# Fitting a minibinder to a CENP-V/GFA domain

How does a helix grip a surface that mixes exposed backbone, hydrophobic side chains and charged groups? Each asks for a different partner, and every polar group that gives up water needs something in return. That is the problem posed by this site on a CENP-V/GFA domain-containing protein.

Here is the target: MSKTYSGSCHCGLIKFEVLADIDHLRECNCSICIRRGALNFRVPAENLTVLTPLENAVLYQWGSETAEDYFCPKCGILPFRKPSQLTKAEIEAGKIPFTGWAVNARCLSGLNISQIPIVKIDGASL

And here is our starting minibinder, 66 residues long: GMSPRELRRDIRRLFRQLSPEYKRYIRMKRRYLRRRFGGGSPEDERKFLQSMRRQIRRILEYVAQN

Folding the sequences together gives this model.
Amino acid sequence: MSKTYSGSCHCGLIKFEVLADIDHLRECNCSICIRRGALNFRVPAENLTVLTPLENAVLYQWGSETAEDYFCPKCGILPFRKPSQLTKAEIEAGKIPFTGWAVNARCLSGLNISQIPIVKIDGASL
Amino acid sequence: GMSPRELRRDIRRLFRQLSPEYKRYIRMKRRYLRRRFGGGSPEDERKFLQSMRRQIRRILEYVAQN
Repeated sequence: MSKTYSGSCHCGLIKFEVLADIDHLRECNCSICIRRGALNFRVPAENLTVLTPLENAVLYQWGSETAEDYFCPKCGILPFRKPSQLTKAEIEAGKIPFTGWAVNARCLSGLNISQIPIVKIDGASL
Repeated sequence: GMSPRELRRDIRRLFRQLSPEYKRYIRMKRRYLRRRFGGGSPEDERKFLQSMRRQIRRILEYVAQN
């Protein structure tokens, strides 16, 4: 059942709303995710609304620069990101690109994370 | 509901009310929503326009309250 959740970084400089049915959380072991300690869930592009100016967040990118990581420059919290885009070869191999957002569930108000299954995602391997 | 022509007109009206930083966000959002609803069908175009309008309206409501 989809619900609308309010979310923010710690200091409030970044505020957003997300419409989601949060039936599991993704714990990714890729280098940035492990350092941030994020528990993410995915939503379609239309389901995340950033309410404060997006430019309040700092955009961090590395490598292929297809992923977009948004950080609060004041409190350091990562509330959401755009996951890495597929390579041309992956698309040609039939992989389906994800065009939405990965949202850090720890940034939502009113969510009991202890009740939600966590799926470990191996983002560090090829 | 609103026709696609009415939705486009309302989106233009609402977009004009946004400050520059919100306009940049909505332009970025438009690119993502076009990818999401880019199948070319009337149904995709309607979903695109409805999503755009909803995003802009929610931002304007937030700004008015804060």

Every structure and every effect on binding here is computed, not measured. Each variant is built on the best design so far, which we call the reference, and compared with it.

## R24→Y

We begin on the binder's second helix, where R24 forms a salt bridge with target E55. With tyrosine here, predicted binding is sharply reduced. The complex cannot be modelled reliably, but a neutral ring cannot keep a salt bridge, which is a plausible cause.

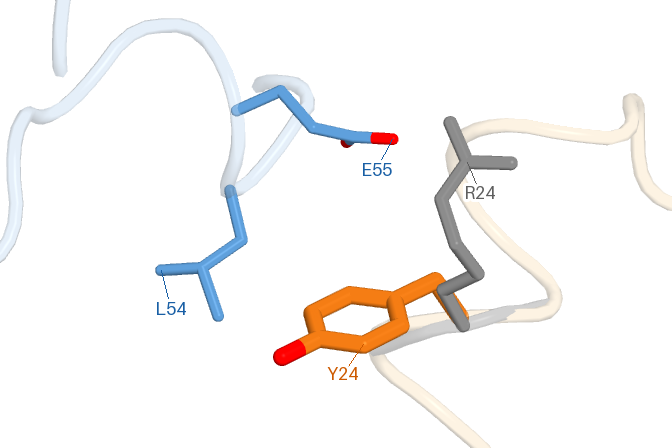
R24→Y, with the old side chain in gray, the new one in orange, and target L54 and E55 in blue. Throughout, dashed lines are the polar contacts of just the one model drawn; the discussion ignores those that don't recur across predictions.

## F37→R

Binder F37, in the loop after that helix, rests against target E46. Arginine in its place is computed to be strongly unfavorable. We might expect a new salt bridge, but no dependable binding geometry emerges. Perhaps the ring supplies packing that a flexible, charged chain cannot.

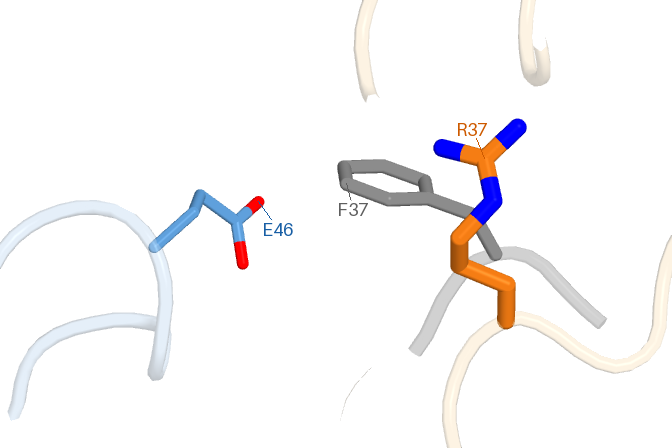
F37→R beside target E46.

## Y22→N/S51→H/Q55→N

Now three changes together. Binder Y22 hydrogen-bonds to the backbone of target L51 and lies against L51, T52 and P53. On the binder's third helix, S51 grazes target E46, while Q55 hydrogen-bonds to target T49 and the E46 backbone.

Predicted binding is reduced, and the binder's placement is uncertain. The shorter asparagines may fall short of their partners, though we cannot single out any one change.

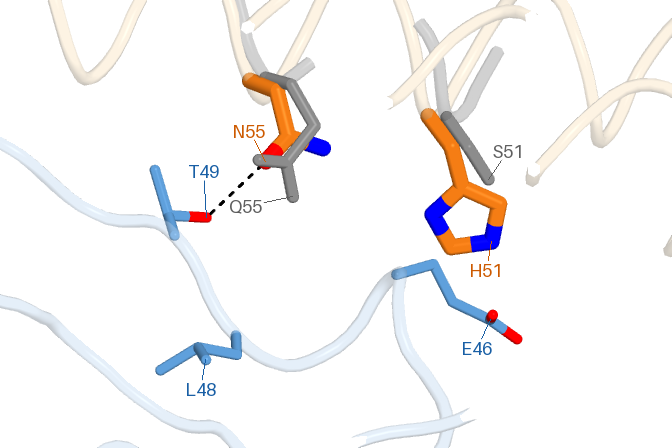
Q55→N and S51→H near target E46, L48 and T49.

## K29→R

K29, on the binder's second helix, hydrogen-bonds to the backbone of target A45 and L48. Arginine preserves its charge. The change is computed to be highly unfavorable, with no trustworthy arrangement to inspect. Lysine's compact ammonium group probably fits between backbone carbonyls in a way that arginine's broad, flat tip cannot.

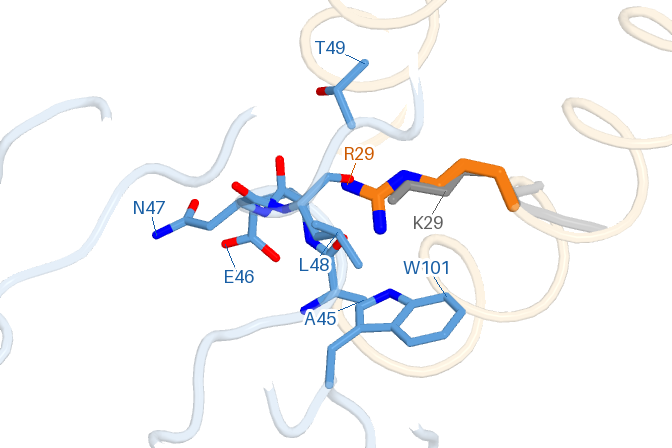
K29→R laid onto the earlier design's pose, with target A45 through T49 and W101.

## E21→Y/R36→E/F37→Y

Binder E21 leans on target P53. Binder R36 touches target P44 and forms a salt bridge with E46, the glutamate that binder F37 also contacts. Changing all three greatly reduces predicted binding and leaves the complex poorly defined. Putting a negative charge opposite E46 is a natural suspect, but either tyrosine could contribute.

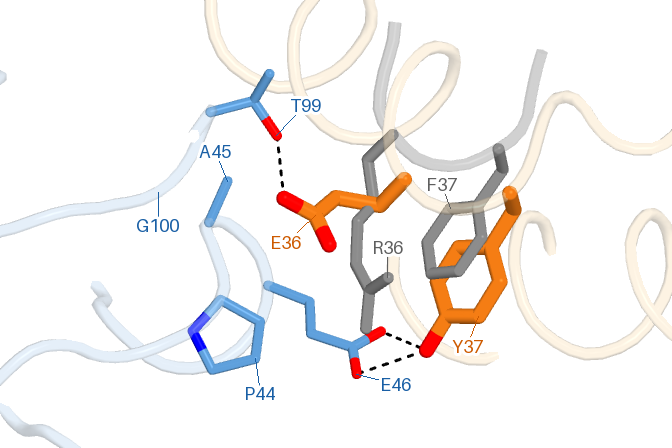
R36→E and F37→Y with target P44, A45, E46, T99 and G100.

## E21→F

Next we change binder E21 alone, offering phenylalanine to its neighbor, target P53. Predicted binding is much reduced, and we still have the starting design as our reference. Aromatic rings often stack well on proline, and without a reliable model of this complex, the loss goes unexplained.

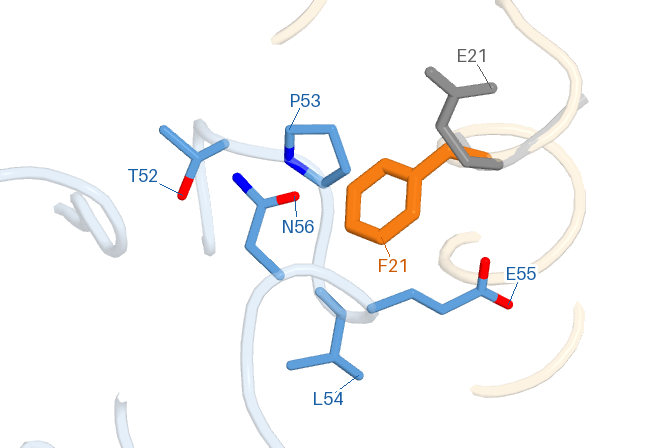
E21→F laid onto the earlier design's pose, with target T52 through N56.

## Y22→H

Recall that binder Y22 covers the target loop from L51 to P53 and hydrogen-bonds to the L51 backbone. Histidine here is computed to be favorable, and this variant becomes the reference.

H22 keeps the hydrogen bond and the P53 contact. Elsewhere, binder Y62 gains contact with target K15, while binder R58 loses its packing against target T49 and L51. The smaller ring may let the binder settle differently while preserving the backbone bond.

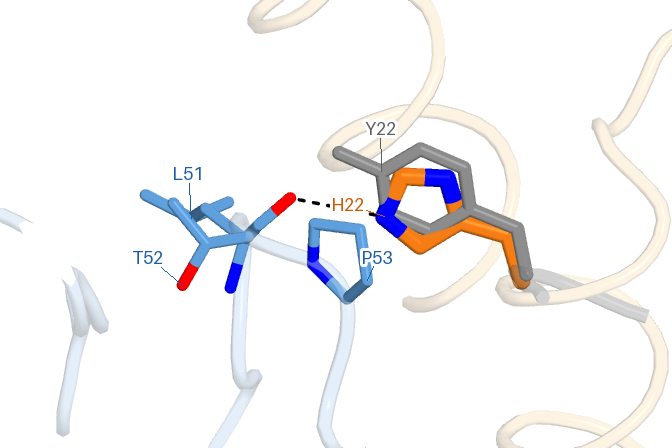
Y22→H against target L51, T52 and P53.

## R54→H

R54, on the binder's third helix, has no persistent contact with the target. With histidine, predicted binding is improved, so we carry the change forward. H54 only brushes target T49, which hardly explains the gain. Removing a charge from this arginine-rich helix might help.

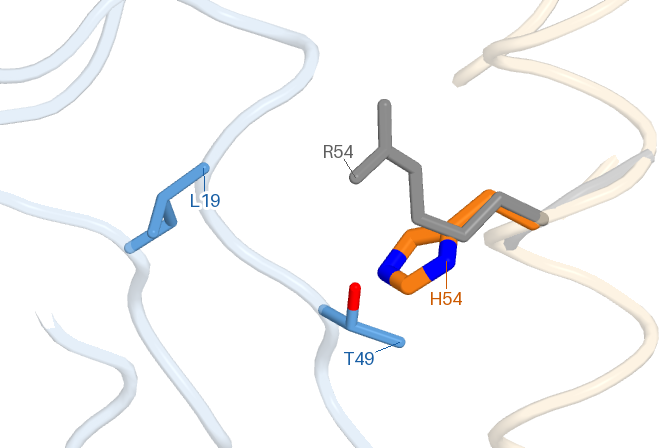
R54→H near target L19 and T49.

## I59→T

Further along that helix, binder I59 lightly touches target T49, V50 and L51. Threonine is computed to be very unfavorable, and the binder no longer finds a well-defined position. Isoleucine may support the packing between the binder's helices, or shield nearby hydrogen bonds from water, jobs that a smaller, polar residue would do poorly.

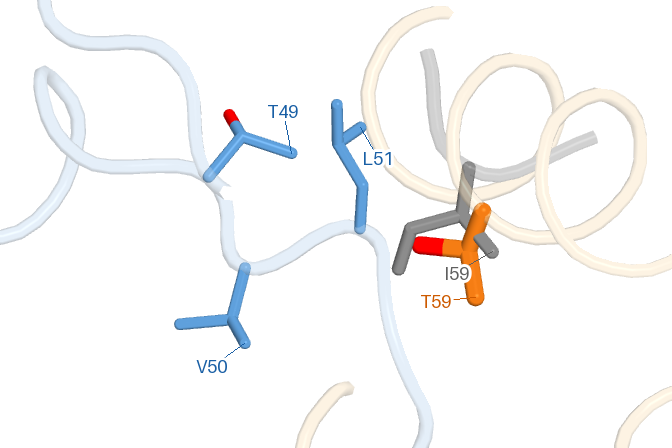
I59→T beside target T49, V50 and L51.

## H22→A

In the current reference, binder H22 bonds to the backbone of target L51 and touches T52 and P53. Trimming it to alanine reduces predicted binding severely. A22 makes no lasting target contact. So histidine's advantage over tyrosine is probably more than small size: the side chain still has to reach the loop and bond to it.

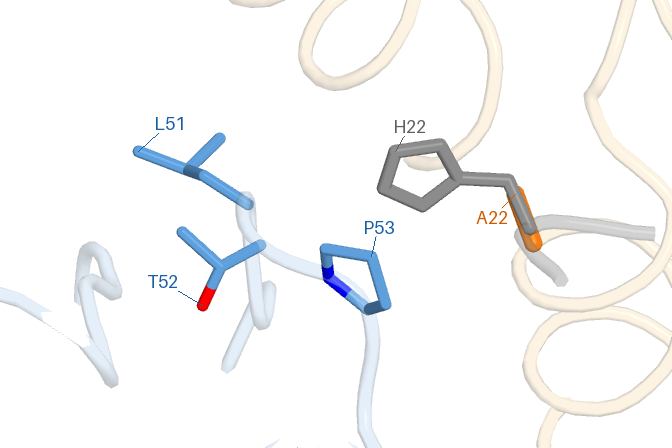
H22→A opposite target L51, T52 and P53.

## Y32→T

Y32, on the binder's second helix, hydrogen-bonds to target E68 and lies against K82. We substitute threonine. Predicted binding is improved, giving us a new reference.

T32 only skims target A45, K82 and T99, and the E68 bond is gone, but binder R36 gains contact with target P44. One reading is that the bulky ring costs more in overall fit than its own contacts repay.

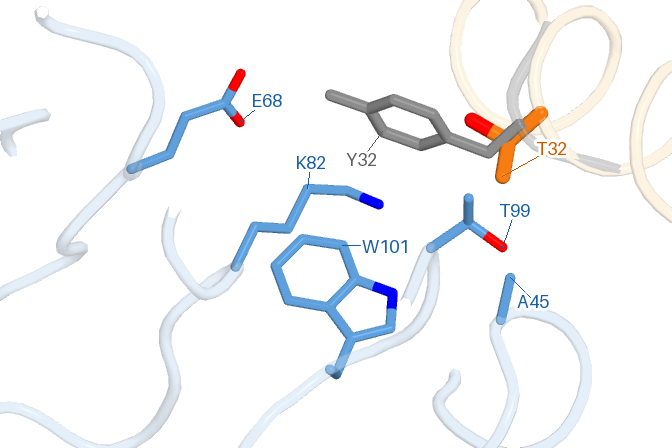
Y32→T among target A45, E68, K82, T99 and W101.

## Y25→V

Binder Y25 hydrogen-bonds to the backbone of target V50 and nestles against V50 and L54. Valine here is computed to be strongly unfavorable, and the resulting complex is too uncertain to read. Valine is hydrophobic, but it lacks tyrosine's reach and hydroxyl, and either loss could matter.

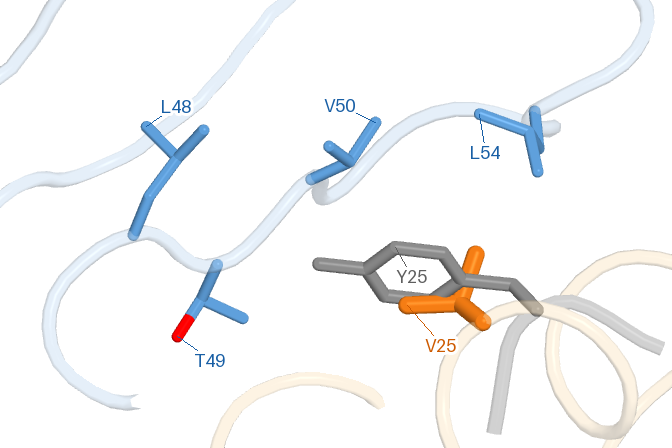
Y25→V with target L48, T49, V50 and L54.

## Q55→L

In this reference, binder Q55 hydrogen-bonds to target T49 and to the backbone of E46 and L48. When leucine, of similar size, takes its place, predicted binding is greatly reduced.

L55 still touches T49 but cannot make those bonds, which is the likely cause. Other contacts shift as well: some appear, including binder E21 against target E55, while binder L33, R36 and F37 lose their packing against target A45, P44 and E46, respectively.

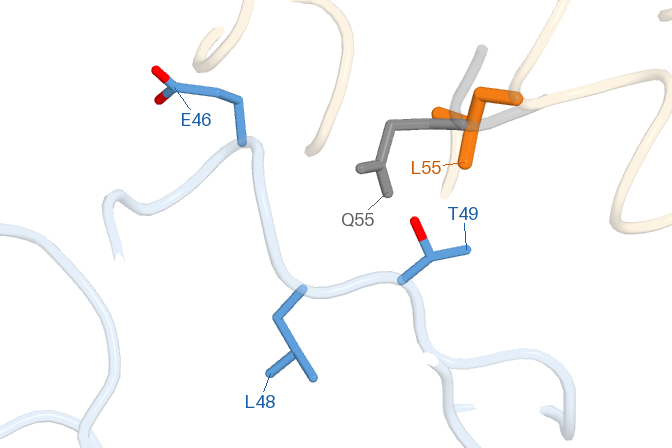
Q55→L beside target E46, L48 and T49.

## T32→E/F37→W/Q50→E

Binder T32 has only glancing contacts with target A45, K82 and T99. Binder F37 rests on target E46, and binder Q50 has no regular partner across the interface. Together, these changes are computed to be favorable, and all three enter the reference.

E32 forms a salt bridge with target K82, hydrogen-bonds to W101, and fits against A45 and W101. Binder W37 keeps the E46 contact, while E50 remains unengaged. The new bonds make E32 an appealing explanation, but this variant alone cannot assign the credit.

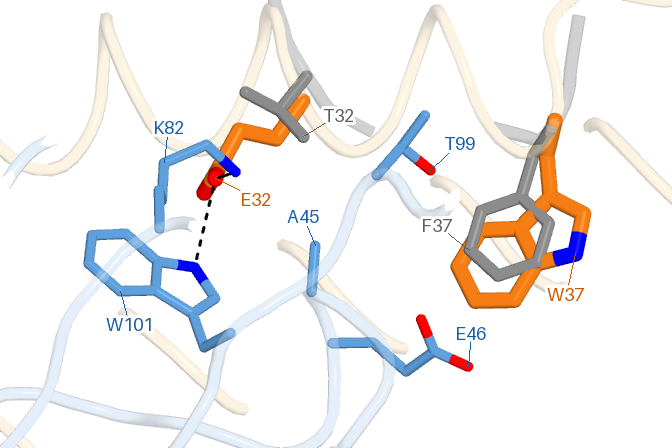
T32→E and F37→W with target A45, E46, K82, T99 and W101.

## E21→R

We return to binder E21, still against target P53, and reverse its charge. Predicted binding is essentially unchanged, so the reference keeps glutamate. Yet R21 retains the P53 contact and adds a salt bridge to target E55 and a hydrogen bond to N56. These may only just repay the cost of shedding water and immobilizing a long side chain.

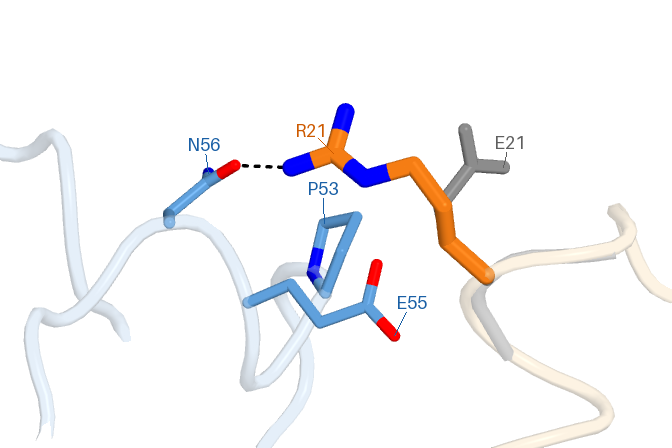
E21→R near target P53, E55 and N56.

## E32→N

Binder E32 pairs with target K82 and hydrogen-bonds to W101. With the shorter, neutral asparagine, predicted binding is reduced, and we keep E32. N32 makes only faint contact with target A45, K82 and W101, and binder M28 loses its contact with target L54. This isolates position 32 and suggests that glutamate's charge, its reach, or both contribute.

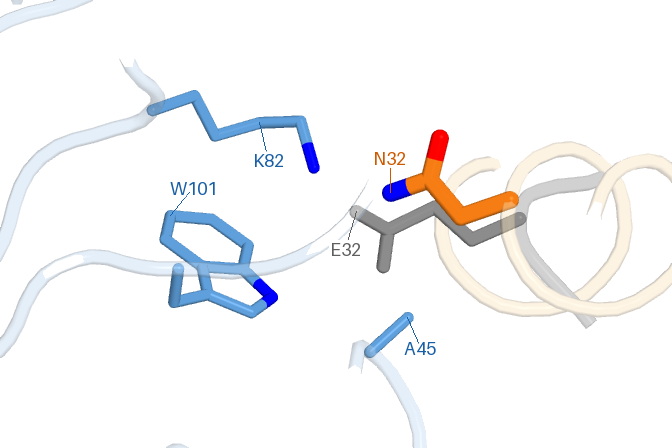
E32→N among target A45, K82 and W101.

## What this target asks of a binder

The best design overall carries Y22→H/Y32→E/F37→W/Q50→E/R54→H. Its predicted binding is greatly improved over the start, and its interface is modelled with confidence.

Here is its sequence: GMSPRELRRDIRRLFRQLSPEHKRYIRMKRRELRRRWGGGSPEDERKFLESMRHQIRRILEYVAQN

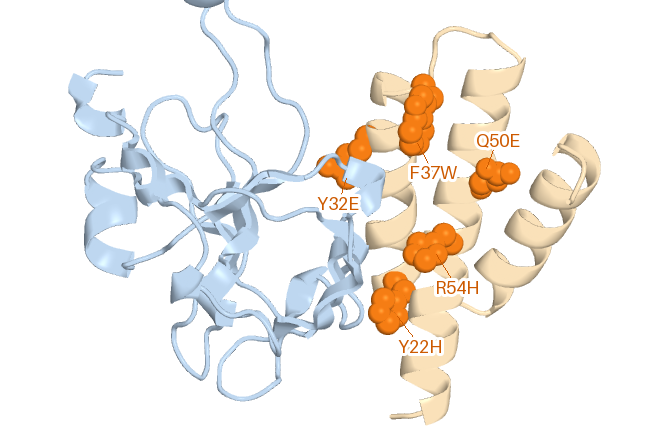
The whole final complex, with the target in pale blue, the binder in pale orange, and side chains that differ from the start as orange spheres.

So what should we take away? The predictions favor side chains that hydrogen-bond to the target's backbone between A45 and L51: on the binder, histidine at 22, tyrosine at 25, lysine at 29 and glutamine at 55. Around these they favor complementary charges, with binder R24 facing target E55 and binder E32 facing target K82. Binder R36 against target E46 fits that pattern, though it is never changed alone. They also favor an aromatic ring at binder position 37, isoleucine over threonine at 59, and histidine over arginine at 54.

The predictions argue against removing those backbone bonds, against phenylalanine at 21 or tyrosine at 32, and against assuming that arginine can stand in for lysine. At this site, they favor a side chain whose length and shape deliver the appropriate polar group to its partner.